Side-chain substitutions in a nanobody directed at a bacterial heavy metal transport/detoxification protein

Target sequence: MIIAQNSNAKANFKVDGVCGMCKVRIENSTIKLKGVKSSKWNVNTGQISLIFNEKKIKLNDIHQFIADLGHDTDKIKAPDLAYNSLDACCKYRDPTVVMDHQ

Starting nanobody sequence: QVQLVESGGGLVQPRGSLRLSCAASGFAGRILDMSWYRQAPGKEREMVSTIFFRMGATNYSDSVKGRFTISRDNAKNTVYLHMNSLKPEDTAVYYCNALLPYGNPWGQGTQVTVSS

Structure prediction before any mutation:
């Protein structure tokens, strides 16, 4: 079903991260966005599940906000400055960090 | 070292107005948002308002909608909280908070007291 604007739109997409600290950062920052009603990031799958009001915020703006925070999404890469400033345990581009959280 | 410096607090009569300022310095990269929080004696710190820098969007708690306005000086990393129609219930320490990729620093707080 295609809905042009939905006050309870749903989105699911990949957000790179490795740990519970990433979960807190991603969820707590995105829930503050005007129009975001729910934000749940699953540490095991890397999937974020959002409920949001399309009249108040665009999905691409949510992608960009997460990327600016330092977390790649499946559509927008985080700027290197933001990524490089993450705590060592959150360095999801480093495969050894990802493996250590298995 | 990131620093947030609040100013503009004070004693004010009911239905009066105040303008709080928060200046950010000592950071690298982009600030994603800046927020005002407040904490009354014996209560938990609560969000008052947020301004998002890239989008320019603003958000307000229900208790302050229509009375408070958050704004930003684009030439500086300074945000303002314009508080109108003040009530005794608005009495609190007001804290500035910034979200950056590498941290979420707080200011020292500024006291706002609305006399009854």
């Amino acid at each position: 079903m295609i809905i042009a604007q939905n006050s309870n739109a749903k989105a699911n997409f990949k957000v790179d991260g490795v740990c519970g600290m990433c979960k807190v950062r991603i969820e707590n920052s995105t829930i503050k966005l005007k129009g975001v009603k729910s934000s749940k990031w699953n540490v095991n799958t890397g999937q974020i599940s959002l409920i949001f009001n399309e009249k108040k915020i665009k999905l691409n703006d949510i992608h960009q906000f997460i990327a600016d925070l330092g977390h790649d999404t499946d559509k927008i890469k985080a700027p290197d400055l933001a990524y490089n400033s993450l705590d060592a345990c959150c360095k999801y581009r480093d495969p050894t960090v990802v493996m250590d959280h298995q | 070292q990131v620093q947030l410096v609040e100013s503009g607090g004070g004693l004010v009569q009911p239905r009066g107005s105040l303008r709080l300022s928060c200046a950010a310095s000592g950071f690298a990269g982009r600030i994603l948002d800046m927020s005002w929080y407040r904490q009354a004696p014996g209560k938990e710190r609560e969000m008052v308002s947020t301004i998002f820098f890239r989008m320019g969007a603003t958000n307000y708690s229900d208790s302050v909608k229509g009375r408070f306005t958050i704004s930003r000086d684009n030439a500086k990393n300074t945000v303002y909280l314009h508080m109108n129609s003040l009530k005794p219930e608005d009495t609190a320490v007001y804290y500035c908070n910034a979200l950056l990729p590498y941290g979420n620093p707080w200011g020292q707080g500024t006291q706002v007291t609305v006399s009854s």

The site on this bacterial protein is largely helical, with Leu33, Phe65 and Leu69 forming a hydrophobic patch among the charged Arg25, Lys32, Asp61 and Asp68. The nanobody, or binder, meets it with all three binding loops: Arg30, Leu32 and Asp33 in CDR1; Phe52, Arg54, Met55 and Asn59 in CDR2; and Leu99, Pro101 and Tyr102 in CDR3. Numbering is sequential along each chain and follows no antibody scheme. Every structure and binding outcome here is computed rather than measured.

The first step combines R54Y and Y102N, which seem, in the prediction, to hurt binding greatly. In the starting design the binder's Arg54 lies against the target's Gln64 and forms a salt bridge with Asp68, while Tyr102 rests on the target's Ser85. Tyrosine cannot preserve that charge pairing, but the variant cannot be placed reliably, so its contacts are unknown. The starting design is retained.

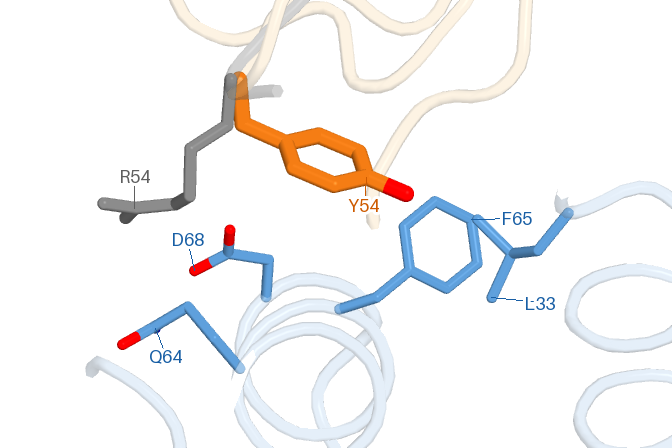
R54Y, with the variant laid onto the earlier pose, near the target's Leu33, Gln64, Phe65 and Asp68 (old side chain gray, new orange, target residues blue). Dashes in these pictures mark polar contacts in a single prediction; the discussion ignores those that don't recur across predictions.

When Y102N is introduced alone, the predicted complex is tighter. The smaller asparagine still rests on the target's Ser85, and the neighbouring Pro101 now reaches the target's Leu69, perhaps because the loop settles differently without the ring. This points to R54Y as the likely cause of the previous loss. Y102N is carried forward.

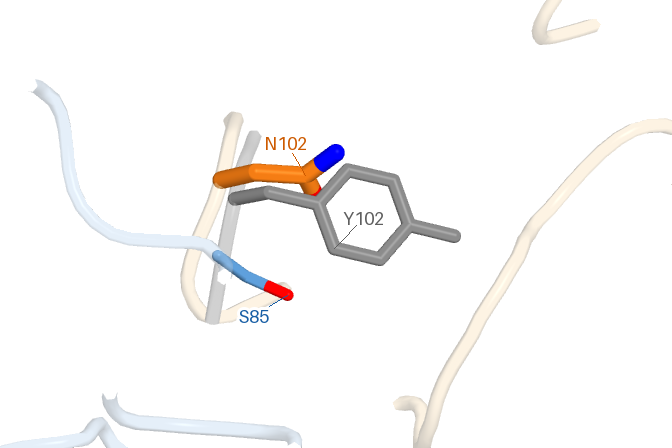
Y102N beside the target's Ser85.

Bearing R30K and L99S, the binder is predicted to bind much less strongly than the best design so far. Lys30 only grazes the target's Leu81, whereas arginine formed a salt bridge with Asp68. Ser99 exchanges leucine's packing on the target's Ser29 and Leu69 for hydrogen bonds to Ser29 and Lys32. The binder shifts, and CDR3 loses its hold on the target's Ala82 and Ser85. Either substitution could be responsible, and neither is kept.

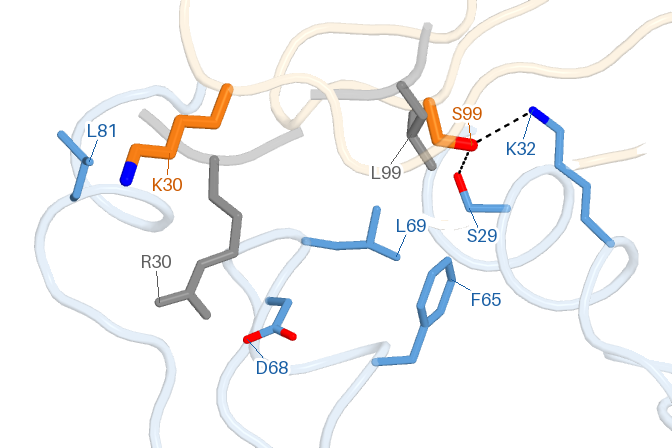
L99S and R30K with the target's Ser29, Lys32, Phe65, Asp68, Leu69 and Leu81.

Following F52Q and L99I, predicted binding is greatly reduced. Glutamine removes a ring that sat against the target's Lys32, Leu33 and Phe65, and isoleucine alters the shape of the side chain covering the target's Ser29 and Leu69. No dependable binding orientation emerges, the two effects cannot be separated, and both substitutions are dropped.

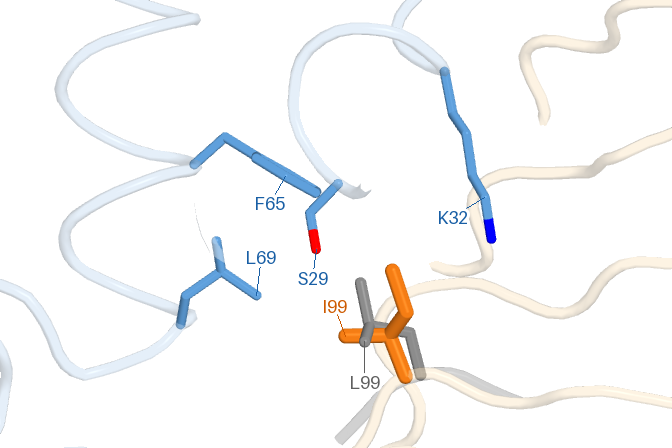
L99I with the target's Ser29, Lys32, Phe65 and Leu69.

The computed verdict on L32V is, in a word, better. Valine keeps leucine's hydrophobic contact with the target's Phe65 and Leu69 but here no longer touches Asp68, and the binder's Arg30 loses its salt bridge to that residue. These losses do not explain the gain, although a shorter side chain may fit more easily. L32V joins the best design so far.

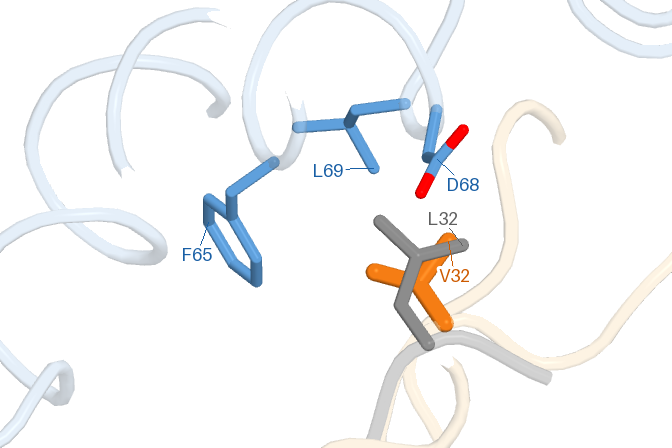
L32V with the target's Phe65, Asp68 and Leu69.

The next step, A57Y in CDR2, seems to hurt predicted binding. Alanine has no stable contact, whereas tyrosine reaches the target's Ile57 and hydrogen bonds to Asp61, and the binder's Met55 gains contact with the target's Phe65. The added contacts leave the decline unexplained, and alanine stays.

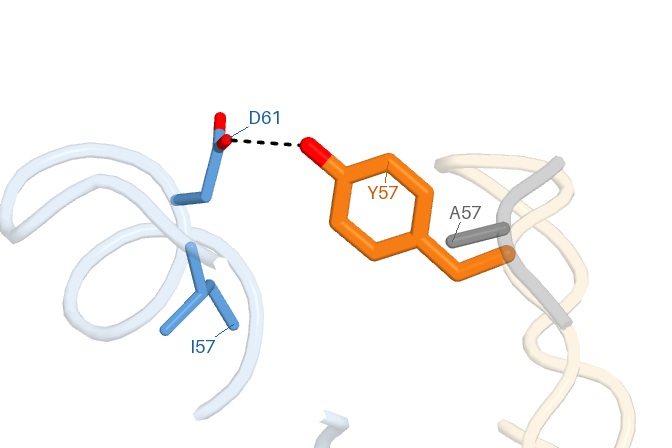
A57Y with the target's Ile57 and Asp61.

When R30I, D33L and F52Y are introduced together, the modelled complex is tighter. Ile30 replaces a now disengaged arginine and lies against the target's Asp68, Leu81 and Ala82. The binder's Leu33 gives up aspartate's salt bridge with the target's Lys32 and instead packs against that lysine and Phe65. Tyr52 stays on the target's Phe65, leaving Lys32 and Leu33, and hydrogen bonds to the Phe65 backbone and to Asp68.

Elsewhere, the binder's Met55 meets the target's Gln64, Asn102 bonds to the backbone of the target's Ser85, and Asn59 loses its bond to the backbone of the target's Lys32. Broader nonpolar coverage plausibly contributes, but no single substitution can be credited. All three are carried forward.

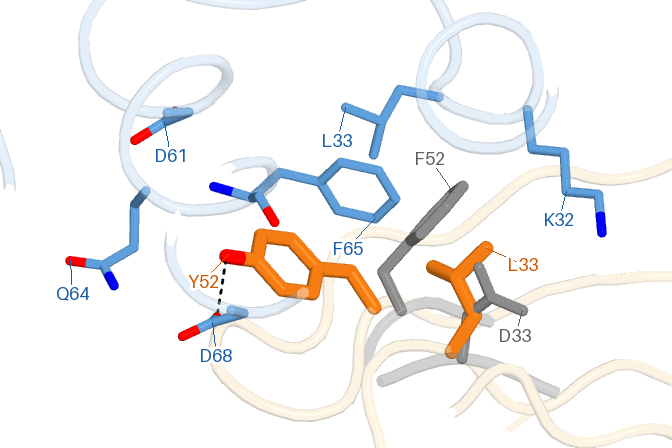
F52Y and D33L with the target's Lys32, Leu33, Asp61, Gln64, Phe65 and Asp68.

Bearing G103Q in CDR3, the binder has essentially unchanged predicted affinity. Neither glycine nor glutamine engages the target steadily, which probably explains the tolerance. The binder's Asn102 leaves the target's Ser85 for a hydrogen bond with Asp87, and Met55 loses contact with the target's Asp61. Glycine is retained.

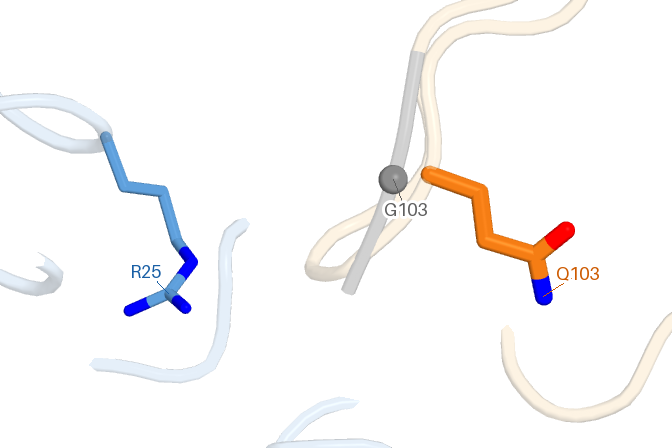
G103Q with the target's Arg25.

Following I30L, computed binding is sharply reduced. Leucine keeps the target's Ala82 but exchanges Asp68 and Leu81 for Pro79. The two side chains are equally large and similarly hydrophobic, so shape seems to matter here, with isoleucine's branch near the backbone apparently fitting better. Ile30 remains.

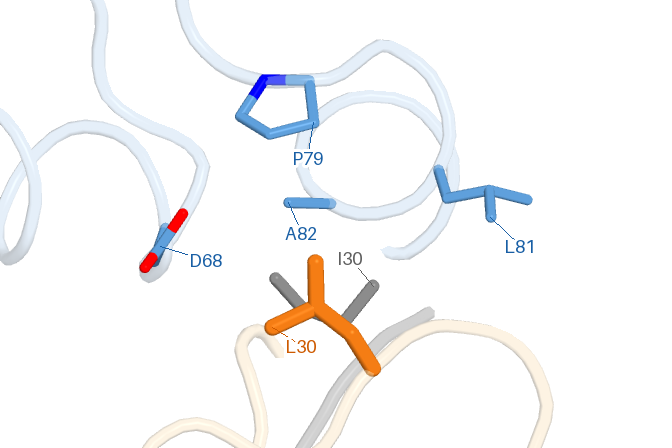
I30L with the target's Asp68, Pro79, Leu81 and Ala82.

The pairing of M55L with A57Y is predicted to be better than the best design so far. Leu55 keeps methionine's contact with the target's Asp61 but not with Gln64, while Tyr57 lies against the target's Ile57 and Asp61 and hydrogen bonds to the latter. The binder's Tyr52 and Asn59 gain hydrogen bonds to the backbone of the target's Gln64 and Lys32, respectively, although framework Lys65 approaches the like charge of the target's Lys34.

Since A57Y alone was unfavourable earlier, its effect may depend on Leu55 or on the intervening substitutions, or M55L may supply the gain itself. Both are adopted.

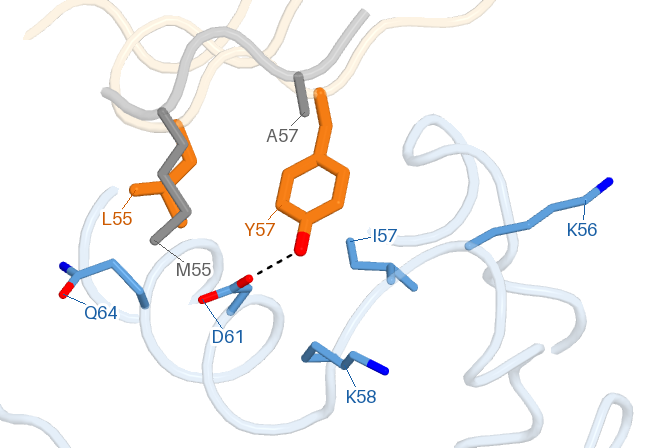
A57Y and M55L with the target's Lys56, Ile57, Lys58, Asp61 and Gln64.

L33R seems, by computation, to hurt binding severely. The binder's leucine packed against the target's Lys32 and Phe65, whereas arginine hydrogen bonds to Ser85 and the whole nanobody sits differently. A long, positive side chain is presumably ill suited to a place between a lysine and an aromatic ring. Leucine is kept.

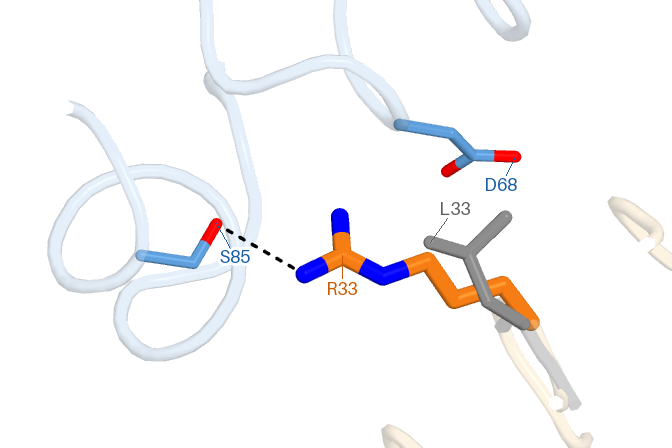
L33R, with the old binder laid onto the new pose, and the target's Asp68 and Ser85.

When Y52F is introduced, the predicted strength of the complex is scarcely different. Tyrosine's hydrogen bonds to the target's Asp68 and to the backbone of Gln64 and Phe65 disappear. The ring, however, still covers the target's Leu33 and Phe65, and both it and the binder's Leu55 gain contact with the target's Gln64. The hydroxyl thus appears dispensable, suggesting that F52Y contributed little to the earlier triple substitution. Tyr52 stays.

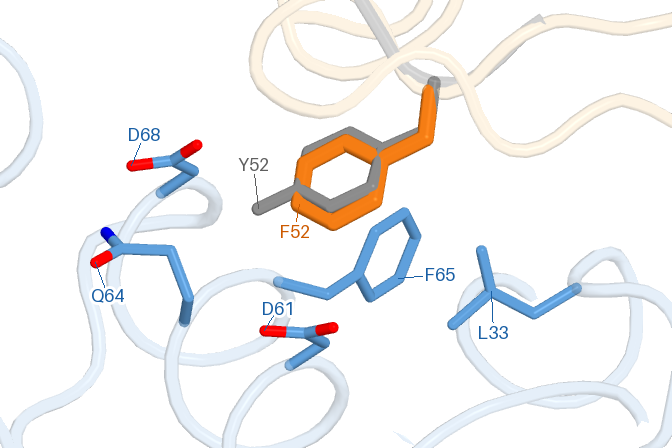
Y52F with the target's Leu33, Asp61, Gln64, Phe65 and Asp68.

Bearing L33S and L55S, the binder is expected to bind far less strongly. Neither serine holds a stable contact, so the leucines' packing on the target's Lys32, Phe65 and Asp61 is lost. The binder's Tyr52 also loses its hydrogen bonds, although Leu99 reaches the target's Phe65. Lost nonpolar bulk is the likely cause, but each position's share is unknown. Both leucines are retained.

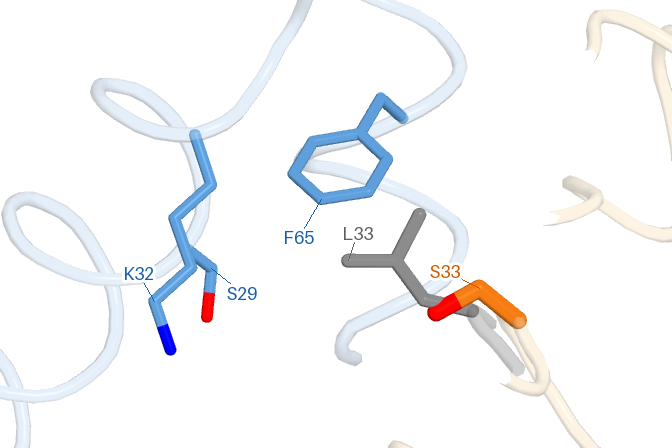
L33S with the target's Ser29, Lys32 and Phe65.

Following Y52N, predicted binding is reduced. Asparagine only brushes the target's Leu33 and Phe65 and makes none of tyrosine's hydrogen bonds. The binder's Asn59 loses its bond to the target's Lys32, while Asn104 gains one and Leu99 meets the target's Phe65. Taken with the tolerance of phenylalanine, this suggests that the ring is what position 52 needs. The substitution is discarded.

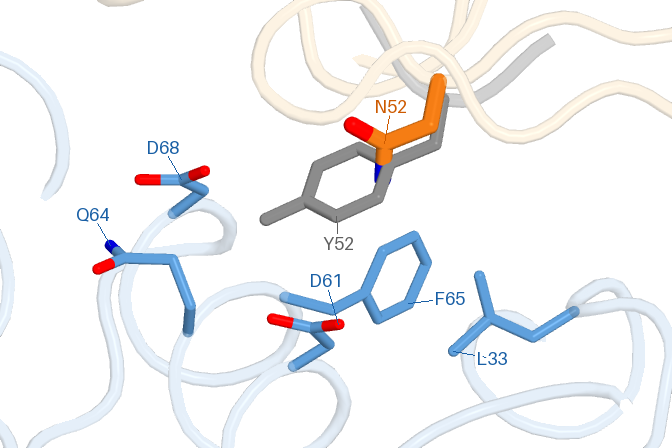
Y52N with the target's Leu33, Asp61, Gln64, Phe65 and Asp68.

For R54S, the prediction comes out worse. Serine hydrogen bonds to the target's Asp68 but lacks arginine's salt bridge and its packing against Gln64 and Asp68. The binder's Leu55 and Leu99 gain contacts, while its Leu33 leaves the target's Lys32 and Tyr52 loses its bonds to the target backbone. As with tyrosine earlier, a neutral residue seems a poor partner for this aspartate. Arg54 is kept.

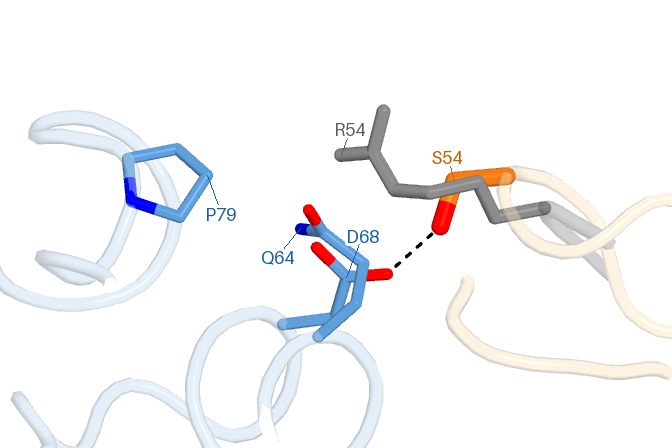
R54S with the target's Gln64, Asp68 and Pro79.

N102L seems not to matter for predicted binding. Leucine gives up asparagine's packing and hydrogen bond at the target's Ser85 and rests against Asp87 instead. This edge of the site apparently accepts either a polar or an aliphatic residue, and asparagine is retained.

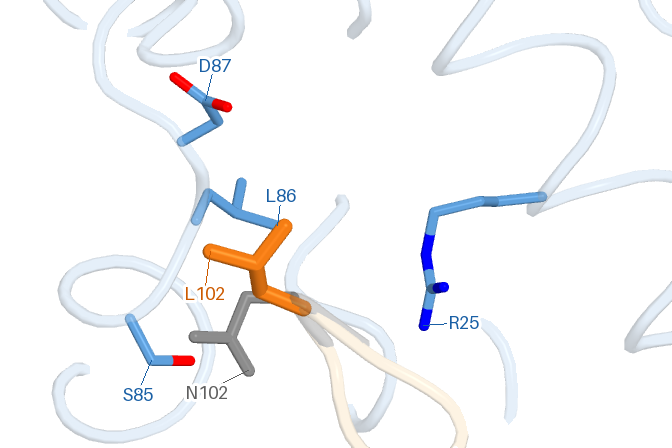
N102L with the target's Arg25, Ser85, Leu86 and Asp87.

The best design overall carries R30I, L32V, D33L, F52Y, M55L, A57Y and Y102N. Its interface is modelled with confidence, and it is predicted to bind far better than the starting nanobody.

Final sequence: QVQLVESGGGLVQPRGSLRLSCAASGFAGIIVLMSWYRQAPGKEREMVSTIYFRLGYTNYSDSVKGRFTISRDNAKNTVYLHMNSLKPEDTAVYYCNALLPNGNPWGQGTQVTVSS

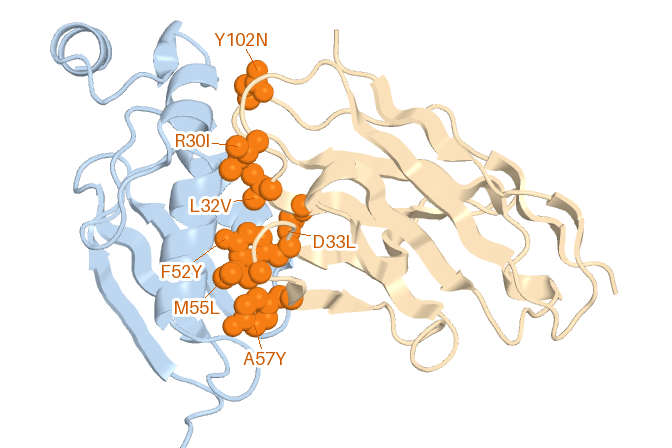
The whole final complex, with the target pale blue, the binder pale orange and the side chains that differ from the start as orange spheres.

The predictions favour a binder that covers the target's Phe65 and Leu69 with nonpolar side chains: valine at position 32, leucine at 33, tyrosine or phenylalanine at 52 and, less certainly, leucine at 99. They also favour isoleucine at 30, against the target's Leu81 and Ala82, and arginine at 54, opposite the target's Asp68. At the margins, the binder's Leu55 and Tyr57 are favoured as a pair near the target's Asp61, and the CDR3 backbone at 100 and 101 hydrogen bonds to the target's Arg25. Position 102 does better with asparagine than tyrosine and tolerates leucine, while 103 tolerates glutamine.

The predictions disfavour leucine at 30, arginine at 33, a non-aromatic polar residue at 52 and loss of the positive charge at 54. Serines at 33, 55 and 99 also accompany large predicted losses, though only in combinations. Across this site, close nonpolar fit and the salt bridge from Arg54 appear to count for more than additional hydrogen bonds.